The target is HigB, an mRNA interferase from Deinococcus. The site in question combines several strands with neighbouring helices and loops, and a 70-residue minibinder meets it mainly through two helices.

Target sequence: MNVIAFKTLQAFAAECPDAEASLAAWYKHVRAAEYRSFADVKADFGSADWVEGFIVFNIGGNKYRLIVSPNFTYKTFFVKHILTHRQYDNWEP

Starting binder sequence: MKEEVLETFEELEDQGNTPLQTMEIVFAYYIENNGAAAYPSAFKTFEEHKAKGVDTKEDVLAFIDALAAN

Here is the predicted structure of the unmutated complex.
């Protein structure tokens, strides 16, 4: 999958260094993968959720939520938000 | 907009995309940010530029400029 924007992940990792390794692992895995639907994503990421057209990934255990908008036709994840667990509890999609 | 797109273009090339694939992804990004109402005119612009051939970064930039004129 393409991931847009990688620099958004890098900027967040600079602000929150404890997310860096988990974001890098997620990026590397998703870049090597080719998903046709959310079911394929769920098979790789058992804790991933589908929320109103977004995919929500757990990053750094329970510390962070990575929110993407998927386009499976163009094989691209658009990074929308990277939130703390607390910020995610207040997120309105 | 051109600076942000140029940085995104470099990421898409690093991810192994051709200029045509990059134009397709930029089109998807445009619809993502502008909504379904933008699709008919944006798709017309996309098809016109695709028919001319998309071989260079400049071809993709020309498409982006045309989208901004919608």

Binder helix 1 lies along the target's Asn2 to Lys7 and reaches its Arg31, while helix 2 faces the target's Ser69, Tyr74, Phe78 and Lys80. All structures and outcomes here are computed predictions, plausible but untested by experiment. Each round alters the incumbent, the best design so far, which at first is the starting binder. Changes are always to binder residues.

Problem: Leu12, in helix 1, rests against target Asn2 and Ile4. With Leu12 to Trp, is the binder predicted to become less sticky toward the target?

Solution: Yes, it is predicted to be less sticky, and the incumbent stays. The variant cannot be placed reliably, so its contacts are unknown, but the indole ring may be too bulky here.

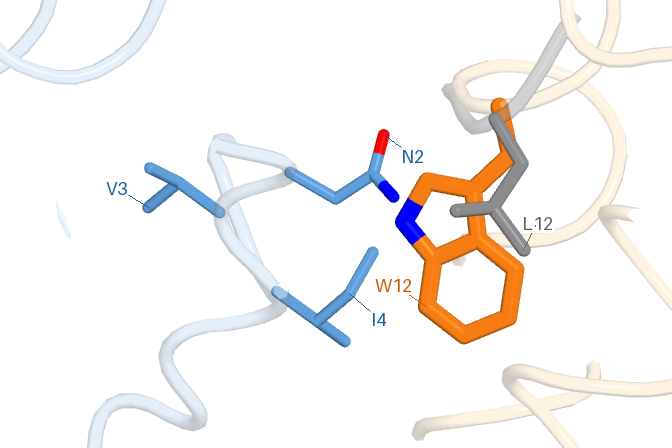
Leu12 to Trp overlaid on the earlier pose near target Asn2, Val3 and Ile4, with the old side chain gray, the new orange and target residues blue. These views use one predicted model apiece and draw its polar contacts as dashes; the text counts only contacts that most of the models share.

Problem: Asn70, the binder's last residue, has no lasting contact with the target. Would you expect Asn70 to Gln to destabilise the complex?

Solution: No, predicted stability stays about the same, and the change is not kept. Gln70 is just as uninvolved in the interface.

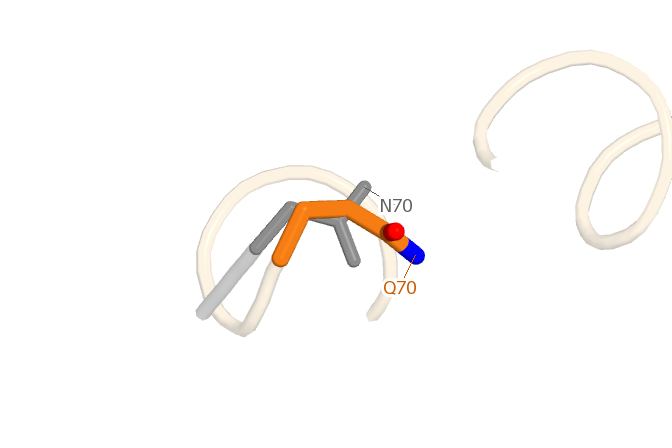
Asn70 to Gln, with no target residue close enough to draw.

Problem: Asn17, in the loop after helix 1, hydrogen-bonds to target Asn2. Would the Asn17 to Gln variant be expected to bind more weakly than the incumbent, or more strongly?

Solution: More weakly, by prediction, so Asn17 stays. No dependable binding arrangement emerges. The extra methylene may push the amide past its partner.

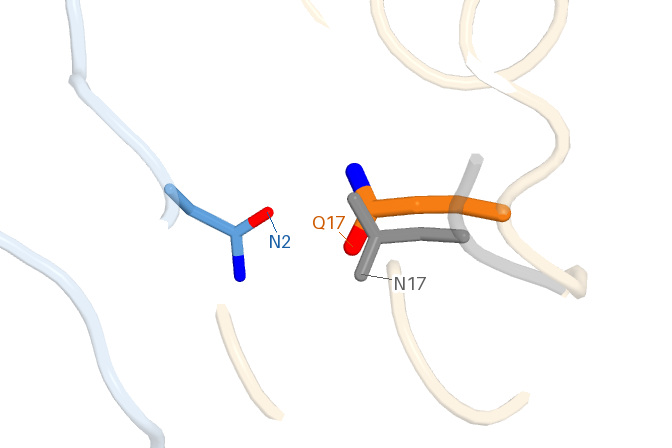
Asn17 to Gln overlaid on the earlier pose, beside target Asn2.

Problem: Leu12 leans on target Asn2 and Ile4. Does Leu12 to Ala make the modelled binder less sticky?

Solution: No, it is predicted to be far stickier and becomes the incumbent. Ala12 only grazes target Ile4. Binder Ile25 now reaches target Asn2, although binder Glu7 loses its salt bridge to target Lys7. A small side chain probably lets the helices settle better, which also fits the result with Trp.

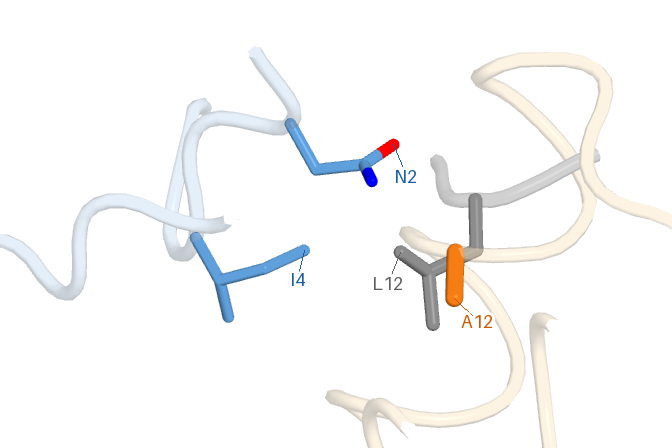
Leu12 to Ala, beside target Asn2 and Ile4.

Problem: Gln15, in helix 1, touches target Asn2 and hydrogen-bonds with target Val3 and Arg31. In helix 2, Ala28 touches target Phe78, and Glu32 bonds to target Ser69 and Lys80. Would you expect Gln15 to Glu, Ala28 to Val and Glu32 to Pro together to destabilise the complex?

Solution: Yes, the predicted destabilisation is large, and none is kept. The variant has no reliable placement. Proline could disturb the helix while removing a salt bridge, but this round cannot separate the three effects.

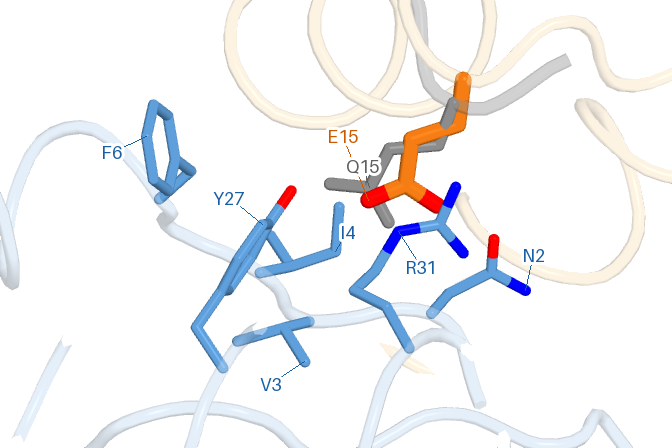
Gln15 to Glu overlaid on the earlier pose, with target residues including Asn2, Val3 and Arg31.

Problem: Asn33, in helix 2, just brushes target Lys80. Would you predict weaker or stronger binding for Asn33 to Glu?

Solution: Stronger binding is predicted, and Glu33 is carried forward. It forms a salt bridge with target Lys80. Binder Glu7 also regains its bridge to target Lys7, and binder Glu32 meets target Phe78. A second negative charge beside Lys80 of the target is the likely benefit.

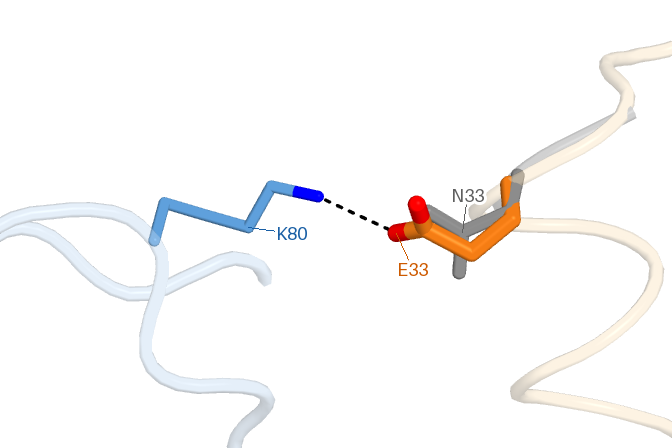
Asn33 to Glu, beside target Lys80.

Problem: Glu24, in helix 2, lies against target Tyr74. With Glu24 to Pro, should we expect a less sticky binder?

Solution: Yes, far less sticky in the prediction, so Glu24 stays. Pro24 still touches target Tyr74, but binder Glu32 loses contact with target Phe78. Proline lacks a backbone amide hydrogen and may distort the helix.

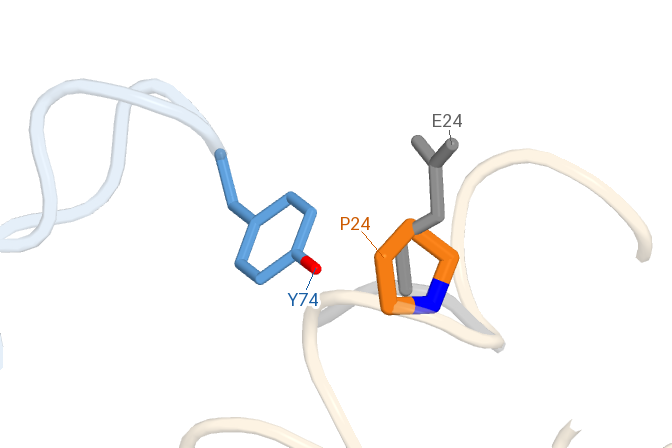
Glu24 to Pro, beside target Tyr74.

Problem: Ala12 makes only glancing contact with target Ile4. Would you expect Ala12 to Ile to destabilise the complex?

Solution: Yes, the modelled complex is greatly destabilised, and Ala12 stays. Ile12 presses on target Ile4, and binder Glu11 and Gln15 gain packing. However, binder Thr8 leaves target Ile4, binder Ile25 leaves target Asn2, and binder Glu11 loses its hydrogen bond to target Lys7. Bulk here seems to lever other residues out of position.

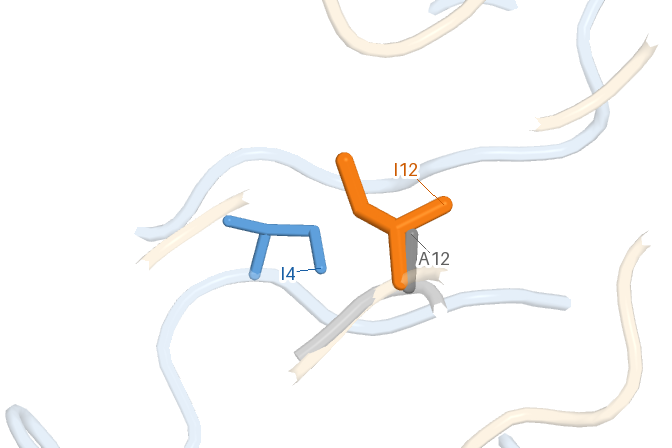
Ala12 to Ile, beside target Ile4.

Problem: Glu32 hydrogen-bonds to target Ser69, touches target Phe78 and forms a salt bridge with target Lys80. Would Glu32 to Asp weaken or strengthen predicted binding?

Solution: It strengthens predicted binding, and Asp32 joins the incumbent. The contacts are the same, so they do not explain the gain. Perhaps the shorter side chain gives up less freedom on binding.

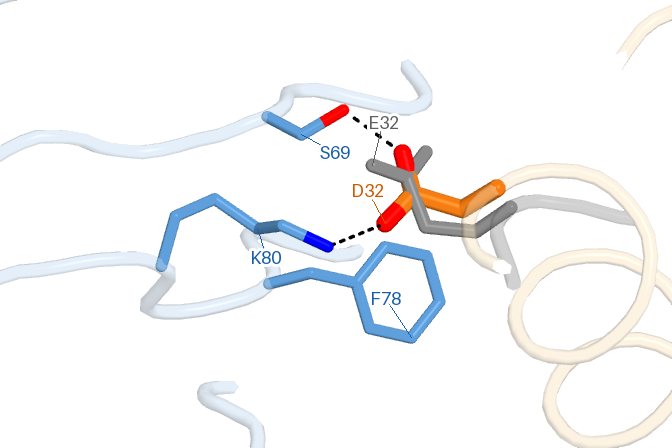
Glu32 to Asp, beside target Ser69, Phe78 and Lys80.

Problem: Asp32 engages target Ser69, Phe78 and Lys80. Does Asp32 to Phe leave the modelled binder less sticky?

Solution: Yes, it is computed to be less sticky, so Asp32 remains. Phe32 touches the same residues without the hydrogen bond or salt bridge, and binder Glu33 also loses its bridge to target Lys80. Nonpolar packing apparently cannot replace these polar links.

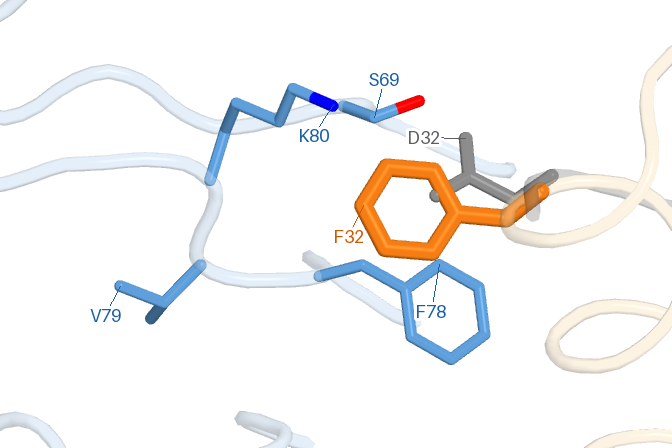
Asp32 to Phe, beside target Ser69, Phe78, Val79 and Lys80.

Problem: Gln15 contacts target Asn2, Val3 and Arg31, Glu24 touches target Tyr74, and Ile25 touches target Asn2. Would you expect combining Gln15 to Glu, Glu24 to Leu and Ile25 to Ala to destabilise the complex?

Solution: Yes, a large loss of stability is predicted, and the incumbent stands. No trustworthy pose is found. Both combinations containing Glu15 fare badly, but neither isolates it, and trimming Ile25 could also cost packing.

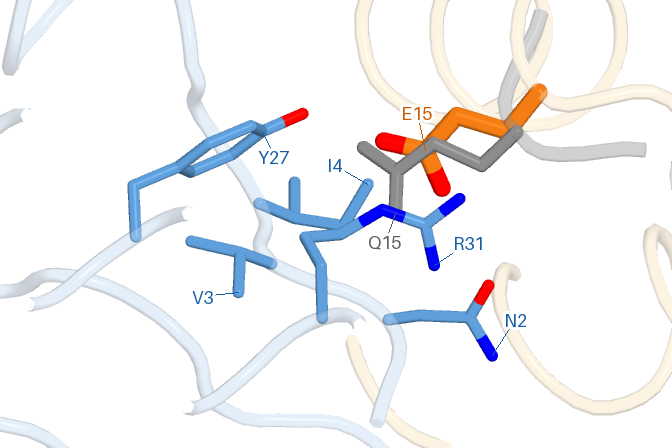
Gln15 to Glu overlaid on the earlier pose, with target residues including Val3, Tyr27 and Arg31.

Problem: Val5 and Phe9, in helix 1, and the terminal Asn70 make no persistent target contact. Would you predict weaker or stronger binding with Val5 to Leu, Phe9 to Gln and Asn70 to Gln together?

Solution: Stronger, according to the prediction, and all three are kept. None of the new residues steadily touches the target, so contacts offer no explanation. Gln70 alone made little difference earlier, which tentatively points to one or both helix changes.

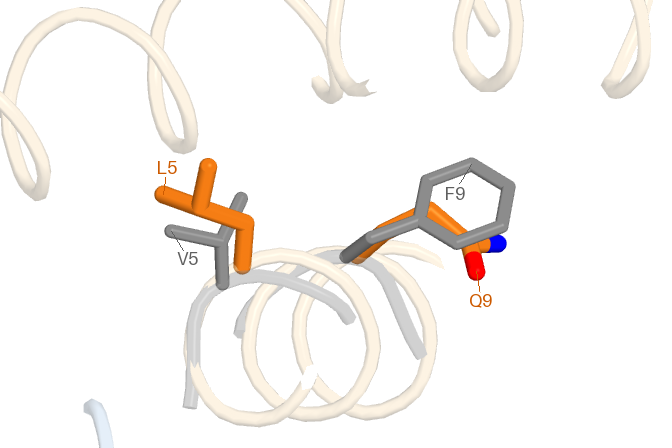
Val5 to Leu and Phe9 to Gln, with no target residue close enough to draw.

Problem: Glu11, in helix 1, sits against target Ala5 and Phe6 and hydrogen-bonds to the backbone of target Phe6 and Lys7. With Glu11 to Ile, is the binder expected to become less sticky?

Solution: No, it is predicted to be about equally sticky, and Glu11 stays. Ile11 nestles against target Ile4 and Phe6. Binder Glu4 and Glu7 also reach that phenylalanine, and Glu7 takes over the bond to the target's Lys7 backbone, plausibly offsetting the loss.

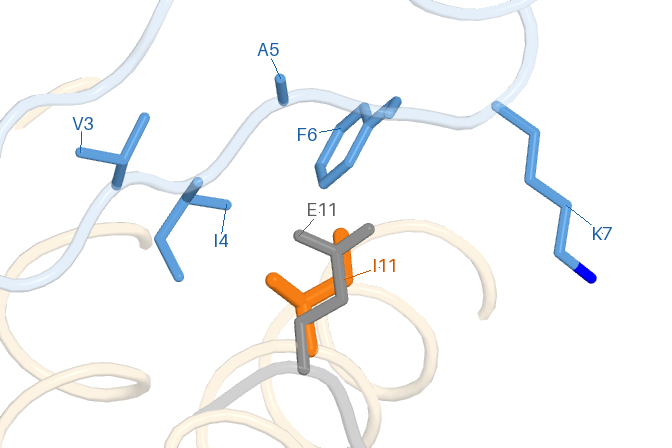
Glu11 to Ile, beside target Val3 through Lys7.

Problem: Ile25, in helix 2, rests on target Asn2. Would you expect Ile25 to Lys to destabilise the complex?

Solution: Yes, computed stability falls sharply, so Ile25 is retained. Lys25 keeps that contact and adds a hydrogen bond to the backbone of target Tyr74. The contacts alone do not account for the fall, but partly burying a charge may cost more than the bond returns.

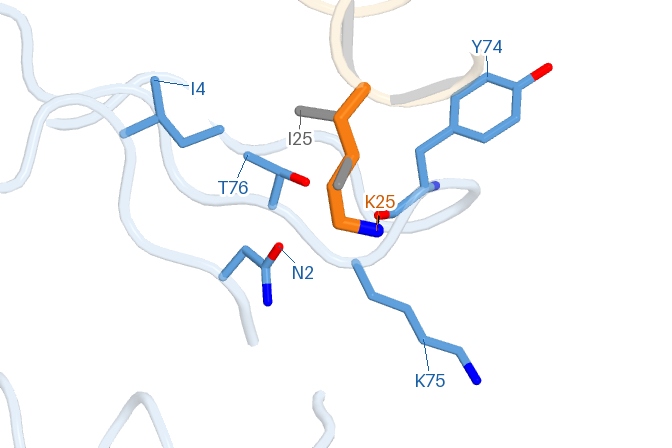
Ile25 to Lys, with target residues including Asn2, Ile4 and Tyr74.

Problem: Asp32 bonds to target Ser69 and Lys80 and touches target Phe78. Would the Asp32 to Pro variant be expected to bind more weakly or more strongly?

Solution: Far more weakly, by prediction, and it is set aside. Pro32 has no lasting target contact. Binder Glu33 trades its salt bridge for contacts with target Asn71 and Phe72, binder Ile25 meets target Phe78, and binder Phe27 leaves target Tyr74. Besides removing the acid, proline probably shifts helix 2.

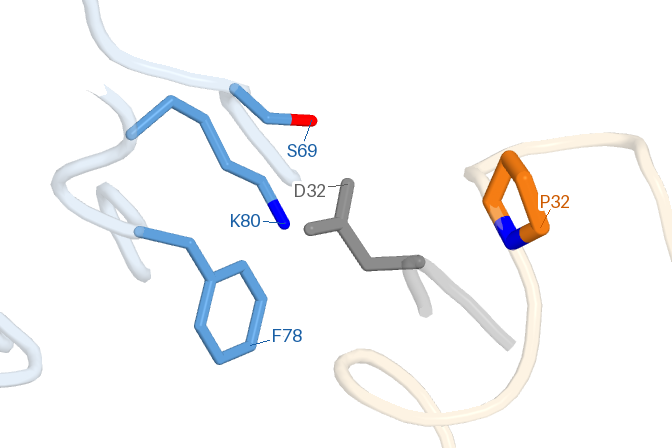
Asp32 to Pro, beside target Ser69, Phe78 and Lys80.

Problem: Tyr29, in helix 2, lies against target Phe78. Does Tyr29 to Trp make the modelled binder less sticky?

Solution: No, predicted stickiness is roughly equal, and Tyr29 stays. Trp29 keeps the contact, though binder Phe27 parts from target Tyr74 and binder Ala28 from target Asn71. Either aromatic ring seems adequate.

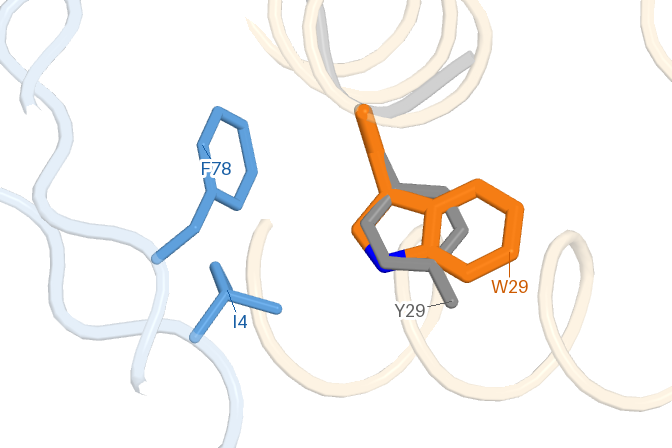
Tyr29 to Trp, beside target Ile4 and Phe78.

Problem: Ala28 sits among target Asn71, Tyr74 and Phe78. Would you expect Ala28 to Trp to destabilise the complex?

Solution: Yes, the complex is predicted to be less stable, so Ala28 remains. Trp28 touches both target rings but not target Asn71. Binder Ile25 gains contact with target Phe78 as binder Asp32 loses it, and binder Phe27 leaves target Tyr74. The indole likely crowds a space suited to a methyl group.

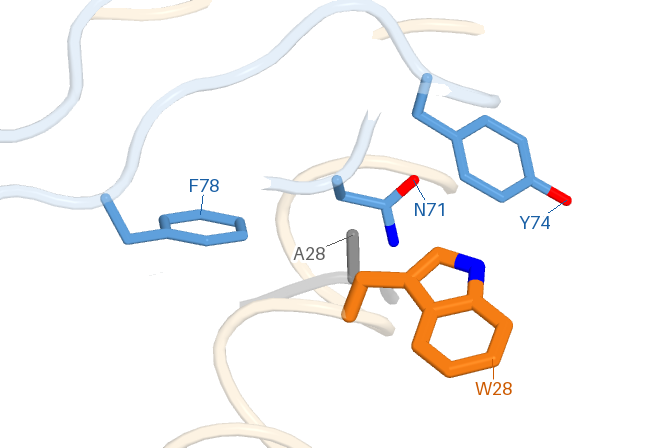
Ala28 to Trp, beside target Asn71, Tyr74 and Phe78.

Problem: Gln15 hydrogen-bonds to the backbone of target Val3 and lies against target Arg31, bonding to it through its own backbone. Would you predict weaker or stronger binding for Gln15 to Tyr?

Solution: Much weaker binding is predicted, and Gln15 stays. Tyr15 touches target Asn2 and Arg31 and bonds to the latter's backbone, but the link to target Val3 is gone. The glutamine amide probably matches that strand in a way the phenol cannot.

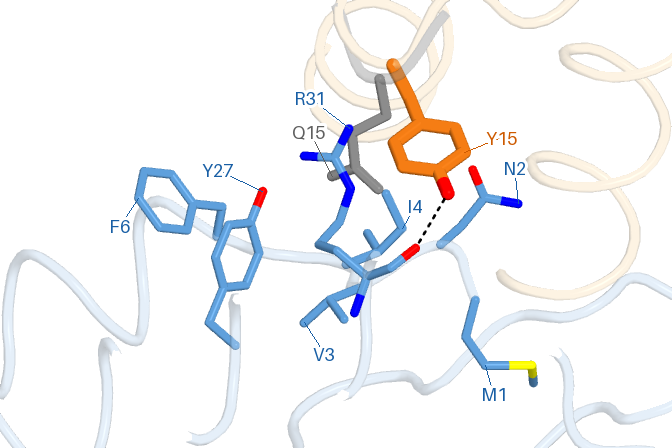
Gln15 to Tyr, with target residues including Asn2, Val3 and Arg31.

The best design overall carries Val5 to Leu, Phe9 to Gln, Leu12 to Ala, Glu32 to Asp, Asn33 to Glu and Asn70 to Gln. It is predicted to bind far better than the starting binder, with a confidently modelled interface.

Final binder sequence: MKEELLETQEEAEDQGNTPLQTMEIVFAYYIDENGAAAYPSAFKTFEEHKAKGVDTKEDVLAFIDALAAQ

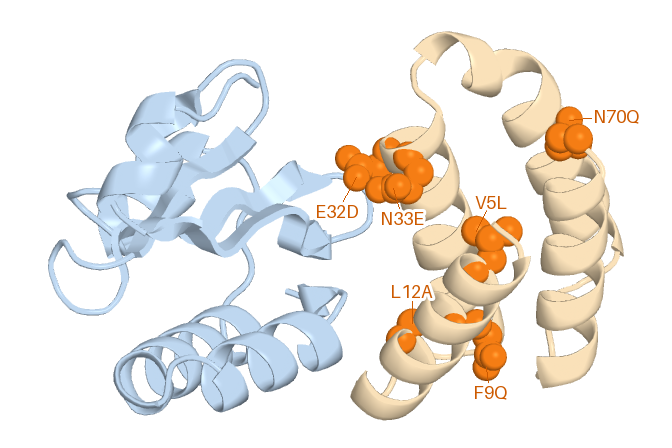
The whole final complex, with the target pale blue, the binder pale orange and side chains that differ from the start as orange spheres.

Along helix 1 and its loop, the predictions favour a small residue, Ala12, beside target Ile4, with Gln15 bonding to the target's Val3 backbone and Asn17 to target Asn2. Binder position 11 accepts Glu or Ile. In helix 2 they favour nonpolar Ile25, small Ala28 and an aromatic residue at 29 against target Phe78. Acids at binder positions 32 and 33 pair with target Lys80, with Asp preferred at 32.

The predictions argue against bulk at binder positions 12 and 28, Tyr at 15, a longer amide at 17, Lys at 25, Phe at 32, and proline at 24 or 32.